Designing a minibinder against a bacterial GDSL-family lipolytic protein

How can a small helical protein hold on to a site that is mostly loops, where greasy side chains lie among amides, exposed backbone and charged groups? The binder must cover the nonpolar parts without leaving polar ones buried and unpartnered. Here a 67-residue minibinder faces such a site on a bacterial lipolytic protein of the GDSL family.

Target sequence: MHYQNMLCIGDSQTFGARSYGCYPLHLAQMLTQRTPYQWRTINRSVNGYTARNLWFKLNEEIDTISDTYQSCVLIGTNDVGNNTPIDLFEEYYRQIIRTLLIKGHKAVFCGEIPPIYADGHIFFTKETLERRKQYNAVVGKVVAEFSKAIWVSMVGLNRDCYVDPVHFNEDGNRRVAESFCEVIVNL

Starting binder: MKLSLEEQKALALAIFKAAADYVNEHPSDDPDGPEAEAEFLENVKEGLLYFVAEASGIDPESDELYR

At the outset, the binder's first helix lies along target Asn82 and Pro85, and its second runs past target Gly48, Tyr49, Arg52, Asn53, Phe56 and Lys57. Both helices meet a target loop bearing Ile122 and Phe123. All structures and outcomes here are computed predictions, and none has been checked by experiment. Each mutant carries one replacement in the binder and is compared with the template, meaning the best design up to that point.

1. What does Lys45Ile do in the second helix? It gives a poorer predicted binder. Lys45 rests against the ring of target Phe123, whereas the isoleucine mutant cannot be placed on the target with confidence. Isoleucine is more hydrophobic, but it is also shorter, branched near the backbone and uncharged, so the ring may be better served by a long chain with a positive tip.

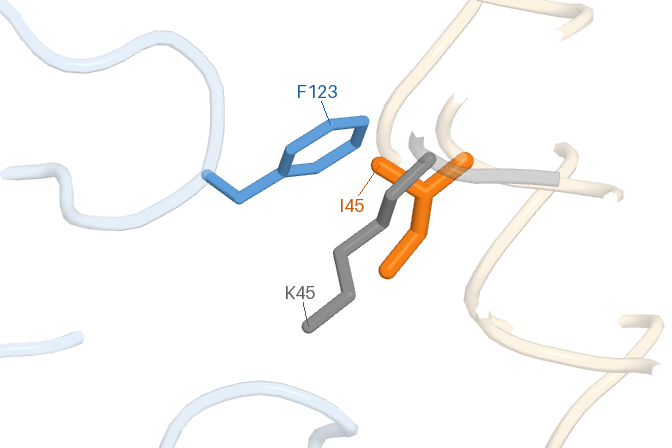
Lys45Ile beside target Phe123, with the old side chain in gray, the new one in orange and target residues in blue. Only one of the repeated predictions is pictured each time, with dashes for its possible hydrogen bonds; the text goes by what most predictions agree on, which may be fewer bonds.

2. How does Lys9Trp fare in the first helix? Predicted affinity is lower. Lys9 hydrogen-bonds to the backbone of target Gly120 and lies against target Ile122, while the mutant has no reliable bound structure. A rigid indole probably cannot reproduce the reach of lysine's flexible chain and terminal amine.

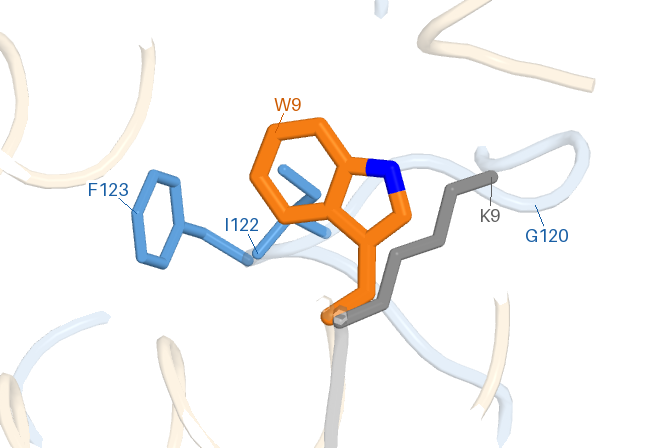
Lys9Trp, with the mutant laid onto the earlier pose, near target Gly120, Ile122 and Phe123.

3. Does Leu49Val matter in the second helix? The score is essentially unchanged, and the template stays. Leucine touches target Ile122 and Phe123, but the shorter valine touches only Phe123. Elsewhere, binder Pro27 settles against target Arg52. The contact from position 49 to Ile122 seems dispensable, or else is offset by that gain.

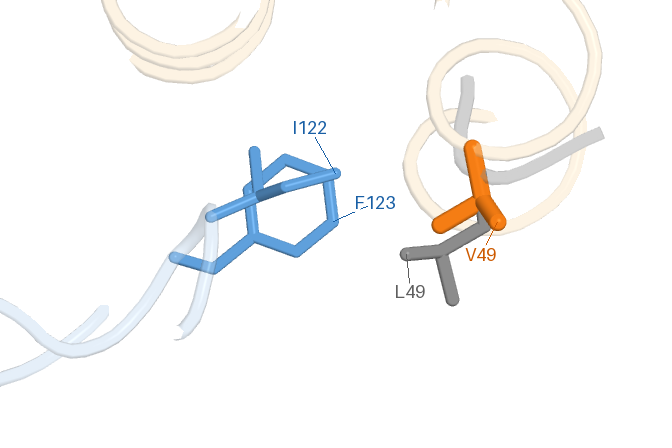
Leu49Val with target Ile122 and Phe123.

4. What follows from Leu65Tyr, in the binder's tail? The mutant is about as good a predicted binder as the template. Leu65 only grazes target His121 and Ile122, and tyrosine finds no lasting partner, so there appears to be little to lose at this stage. Binder Pro27 again meets target Arg52.

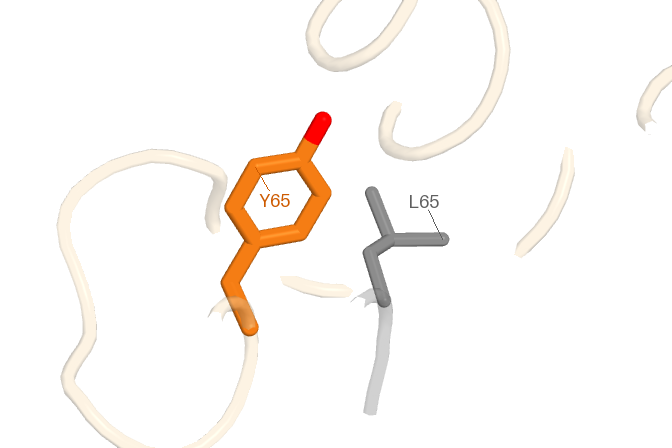
Leu65Tyr, with the old binder laid onto the new pose and no target residue near enough to draw.

5. What is the effect of Ala20Ile in the first helix? It is expected to reduce affinity. Ala20 sits against target Asn82, and with isoleucine the binding arrangement becomes uncertain. A methyl group may be all that fits here, since a branched hydrocarbon could crowd the asparagine while offering its amide no partner.

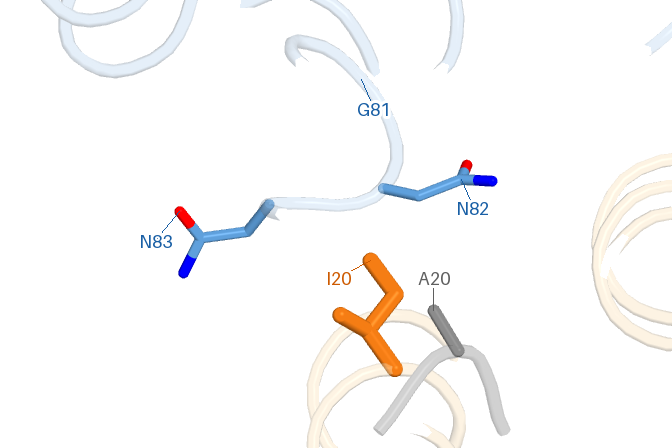
Ala20Ile with target Gly81, Asn82 and Asn83.

6. How does Glu35Ile compare, early in the second helix? Predicted affinity hardly moves. Glu35 touches target Tyr49 and forms a salt bridge with target Lys57, while isoleucine keeps only the tyrosine contact. The ion pair apparently adds little overall, as is common when water competes for both charges.

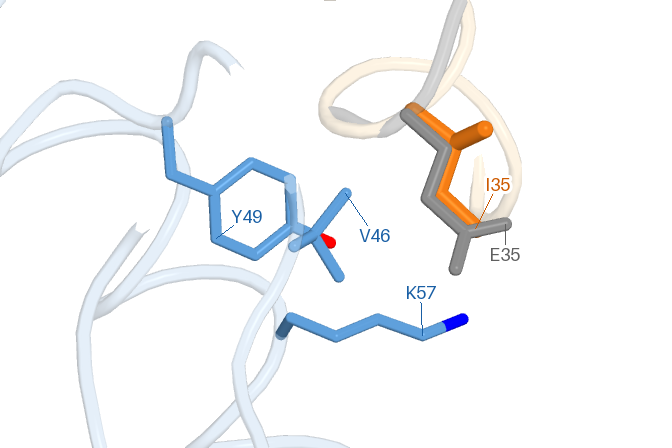
Glu35Ile with target Val46, Tyr49 and Lys57.

7. What happens with Pro27Lys, in the loop between the helices? It is level with the template by the score and is not kept. Pro27 only brushes target Arg52. Lysine makes fuller contact but brings its positive charge close to the arginine's, and the two effects may cancel.

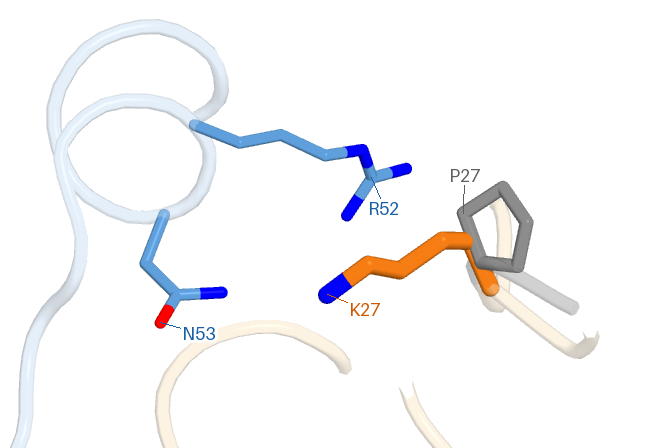
Pro27Lys with target Arg52 and Asn53.

8. What does Lys9Ile do in the first helix? This mutant is a poorer predicted binder. No dependable complex emerges, and isoleucine's side chain has no means of making the hydrogen bond from Lys9 to the backbone of target Gly120. With tryptophan also unfavorable, a nonpolar surface near target Ile122 seems no substitute for a long, flexible donor.

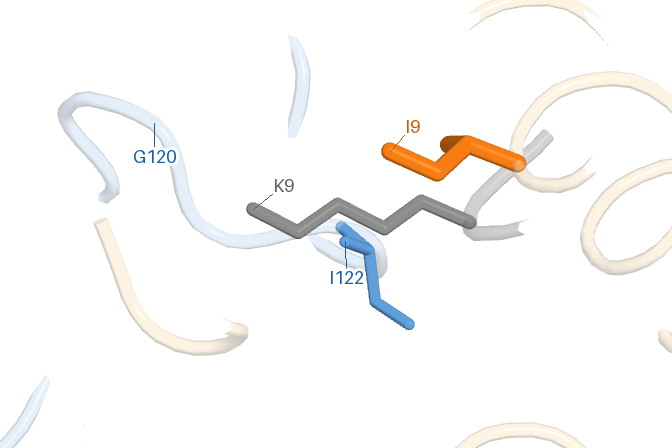
Lys9Ile with target Gly120 and Ile122.

9. How does Lys45Arg fare in the second helix? It is expected to enhance affinity, and it becomes the template. Arginine lies against target Phe123 as lysine did. It keeps the length and charge that isoleucine lacks, and its flat guanidinium group may suit the aromatic ring better than an amine does. Elsewhere, binder Pro27 gains contact with target Arg52 and binder Pro34 with target Lys57, while binder Leu49 leaves Phe123. The Pro27 contact also appears in mutants that bring no benefit, so it is unlikely to be the whole explanation.

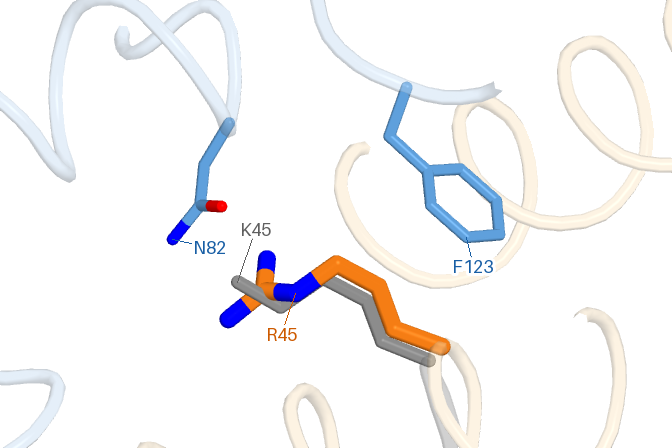
Lys45Arg with target Asn82 and Phe123.

10. What comes of Ala38Ile in the second helix? Predicted affinity is higher, so the replacement joins Arg45 in the template. In the preceding template Ala38 touches only target Gly48, whereas isoleucine reaches Tyr49 as well. Glycine's lack of a side chain plausibly leaves room for a larger group to nestle against the tyrosine ring. The gain comes although binder Pro34 and Glu35 lose contact with Tyr49, binder Arg67 loses a backbone hydrogen bond to target His121, and binder Lys17 now lies near the like charge of target Arg131.

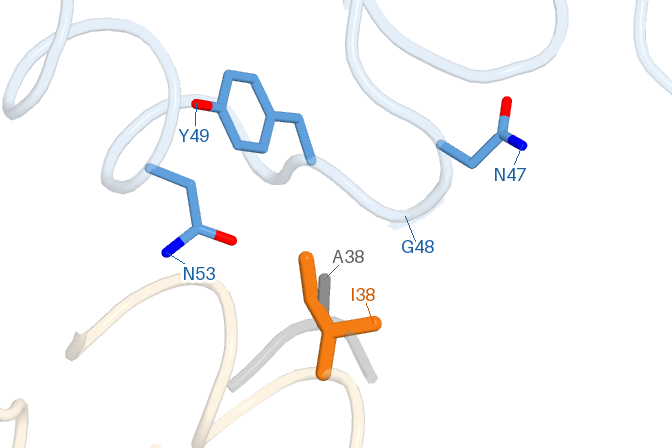
Ala38Ile with target Asn47, Gly48, Tyr49 and Asn53.

11. What does Pro27Lys do on this template? It is inferior by the score. Lysine again touches target Arg52 and puts positive charge beside it, but the proline it displaces now sits properly against that arginine. The replacement probably trades an existing contact for one burdened by repulsion, which would explain why it was neutral when proline made only glancing contact.

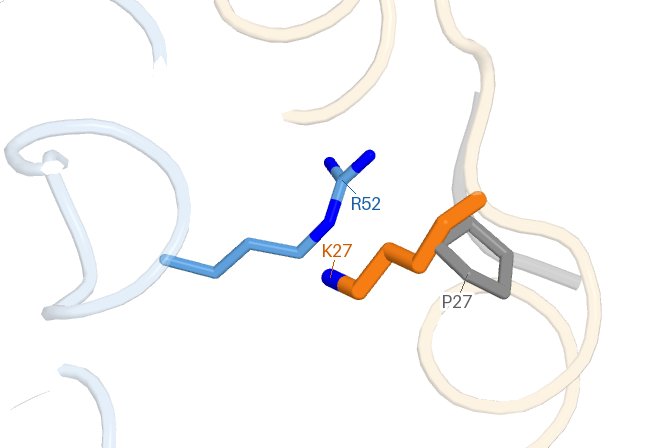
Pro27Lys with target Arg52.

12. Does Arg67Tyr, at the binder's C-terminus, make a difference? Predicted affinity stays about the same, and arginine is retained. Arg67 skims target His121, and tyrosine skims target Asp119, Gly120 and His121. Neither engages the loop firmly, which suggests that this side chain contributes little.

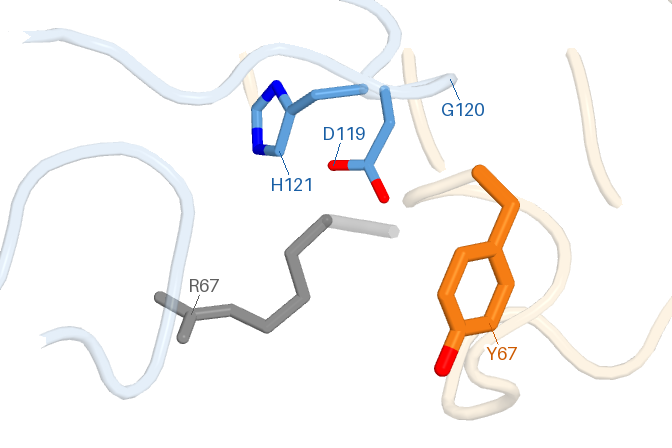
Arg67Tyr, with the old binder laid onto the new pose, near target Asp119, Gly120 and His121.

13. What is the outcome of Arg45Ser in the second helix? The mutant is a far poorer predicted binder. Arg45 covers part of target Phe123, and with serine no trustworthy pose is found. Serine is presumably too short to take over that role. The position thus appears to favor a long, positive side chain, though these mutants do not separate length from charge.

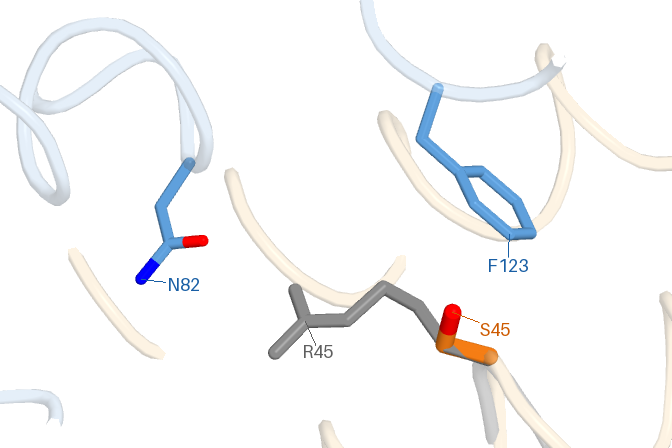
Arg45Ser, with the mutant laid onto the earlier pose, near target Asn82 and Phe123.

14. How does Phe16Tyr compare in the first helix? It ties with the template by the score and is not adopted. Both rings lie against target Phe123, and tyrosine adds a hydrogen bond to target Asn82. That bond may only repay the cost of taking the hydroxyl group out of water.

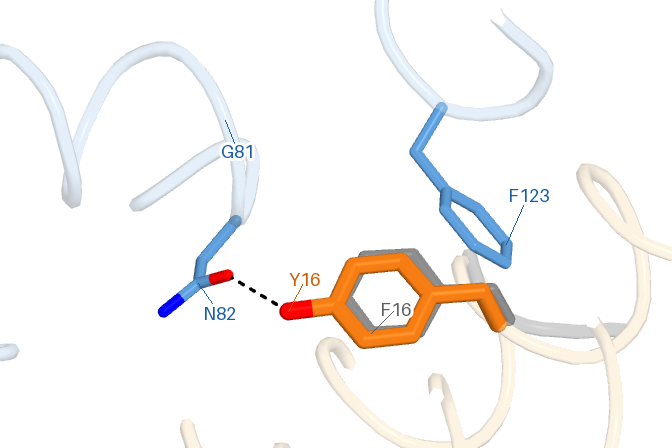
Phe16Tyr with target Gly81, Asn82 and Phe123.

15. What does Asp30Ala do in the connecting loop? It is expected to leave affinity much as it is, so the template stands. Aspartate and alanine alike make only marginal contact with target Phe56. Farther away, binder Ala12 comes against target Ile122 and binder Leu65 forms a backbone-to-backbone hydrogen bond with it, without any net benefit.

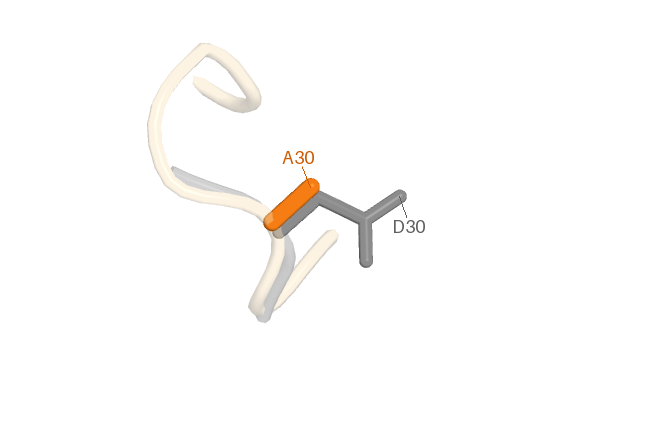
Asp30Ala, with no target residue close enough to be shown.

16. What follows from Lys17Gln in the first helix? The mutant is a better predicted binder and becomes the template. Lys17 forms a salt bridge with target Glu127 but also sits near the positive target Arg131. Glutamine gives up both interactions, hydrogen-bonds to the backbone of target Asn82 and lies against Asn83. A neutral amide likely suits this mixed-charge spot because it can bond without being repelled. Binder Phe16 also gains contact with Asn82, and binder Ala12 and Leu65 engage target Ile122 as in the previous mutant. Meanwhile, binder Lys9 leaves Ile122, and binder Asn24 loses its hydrogen bond to the Asn82 backbone.

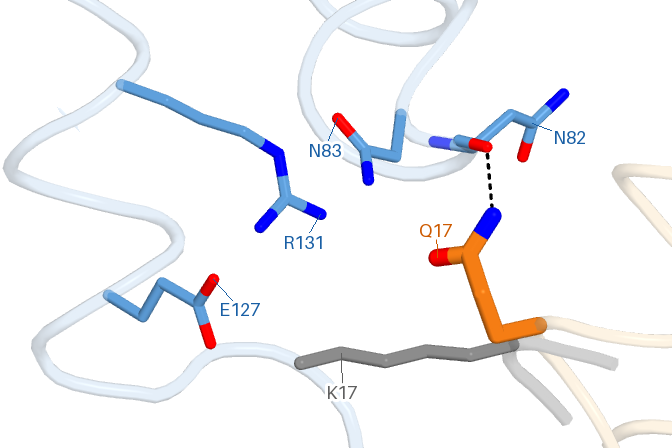
Lys17Gln with target Asn82, Asn83, Glu127 and Arg131.

17. How does Leu65His fare in the tail? Predicted affinity is lower, and leucine stays. Leu65 now makes a backbone hydrogen bond with target Ile122, whereas histidine holds no persistent contact. Binder Ala12 also loses Ile122 and binder Arg67 loses its backbone bond to target Asp119, although binder Lys9 regains Ile122. Histidine has the same backbone groups as leucine, so the effect is probably indirect, through the placement of the tail. The earlier, neutral tyrosine replacement was made when this position had no such bond to lose.

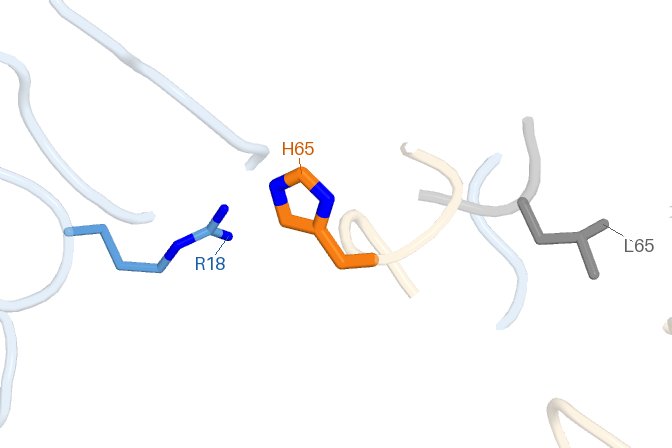
Leu65His, with the old binder laid onto the new pose, and target Arg18.

The best design overall carries Lys45Arg, Ala38Ile and Lys17Gln. It is far superior to the starting binder by the score, and its interface is predicted with confidence.

Final binder: MKLSLEEQKALALAIFQAAADYVNEHPSDDPDGPEAEIEFLENVREGLLYFVAEASGIDPESDELYR

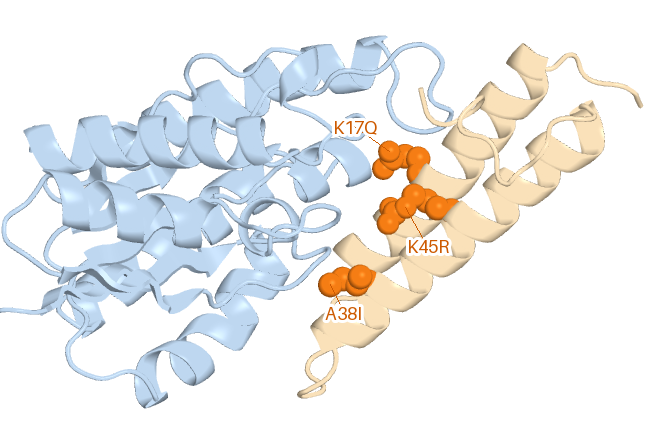
The whole final complex, with the target in pale blue, the binder in pale orange and the side chains that differ from the start as orange spheres.

What does this target want from a binder? Around target Ile122 and Phe123, the predictions favor a nonpolar cover from binder Ala12, Leu13, Phe16, Leu48 and Val52, together with a long, positive side chain at position 45, where arginine does best of those tried. They also favor polar partners for that loop's backbone: Lys9 reaches target Gly120, and the main chain of binder Leu65 and Arg67 pairs with target Ile122 and Asp119.

Near target Asn82 and Asn83, the modelled preference is for a neutral amide at binder position 17 and a small residue at 20. Over target Gly48 and Tyr49, it is for a larger hydrophobic residue, isoleucine, at 38. Target Arg52 is met by binder Pro27 and by salt bridges from binder Asp29 and Glu37, while binder Pro34 lies against target Asn53, Phe56 and Lys57. Of these, only Pro27 is probed by replacement.

The predictions argue against hydrophobic substitutes for Lys9, short uncharged residues at 45, branched bulk at 20, histidine at 65 once the tail is engaged, and lysines that sit beside target Arg52 or Arg131. Binder positions 30, 35, 49 and 67 tolerate the replacements tried, and an added hydrogen bond or a lost salt bridge does not by itself tell which way predicted affinity will move.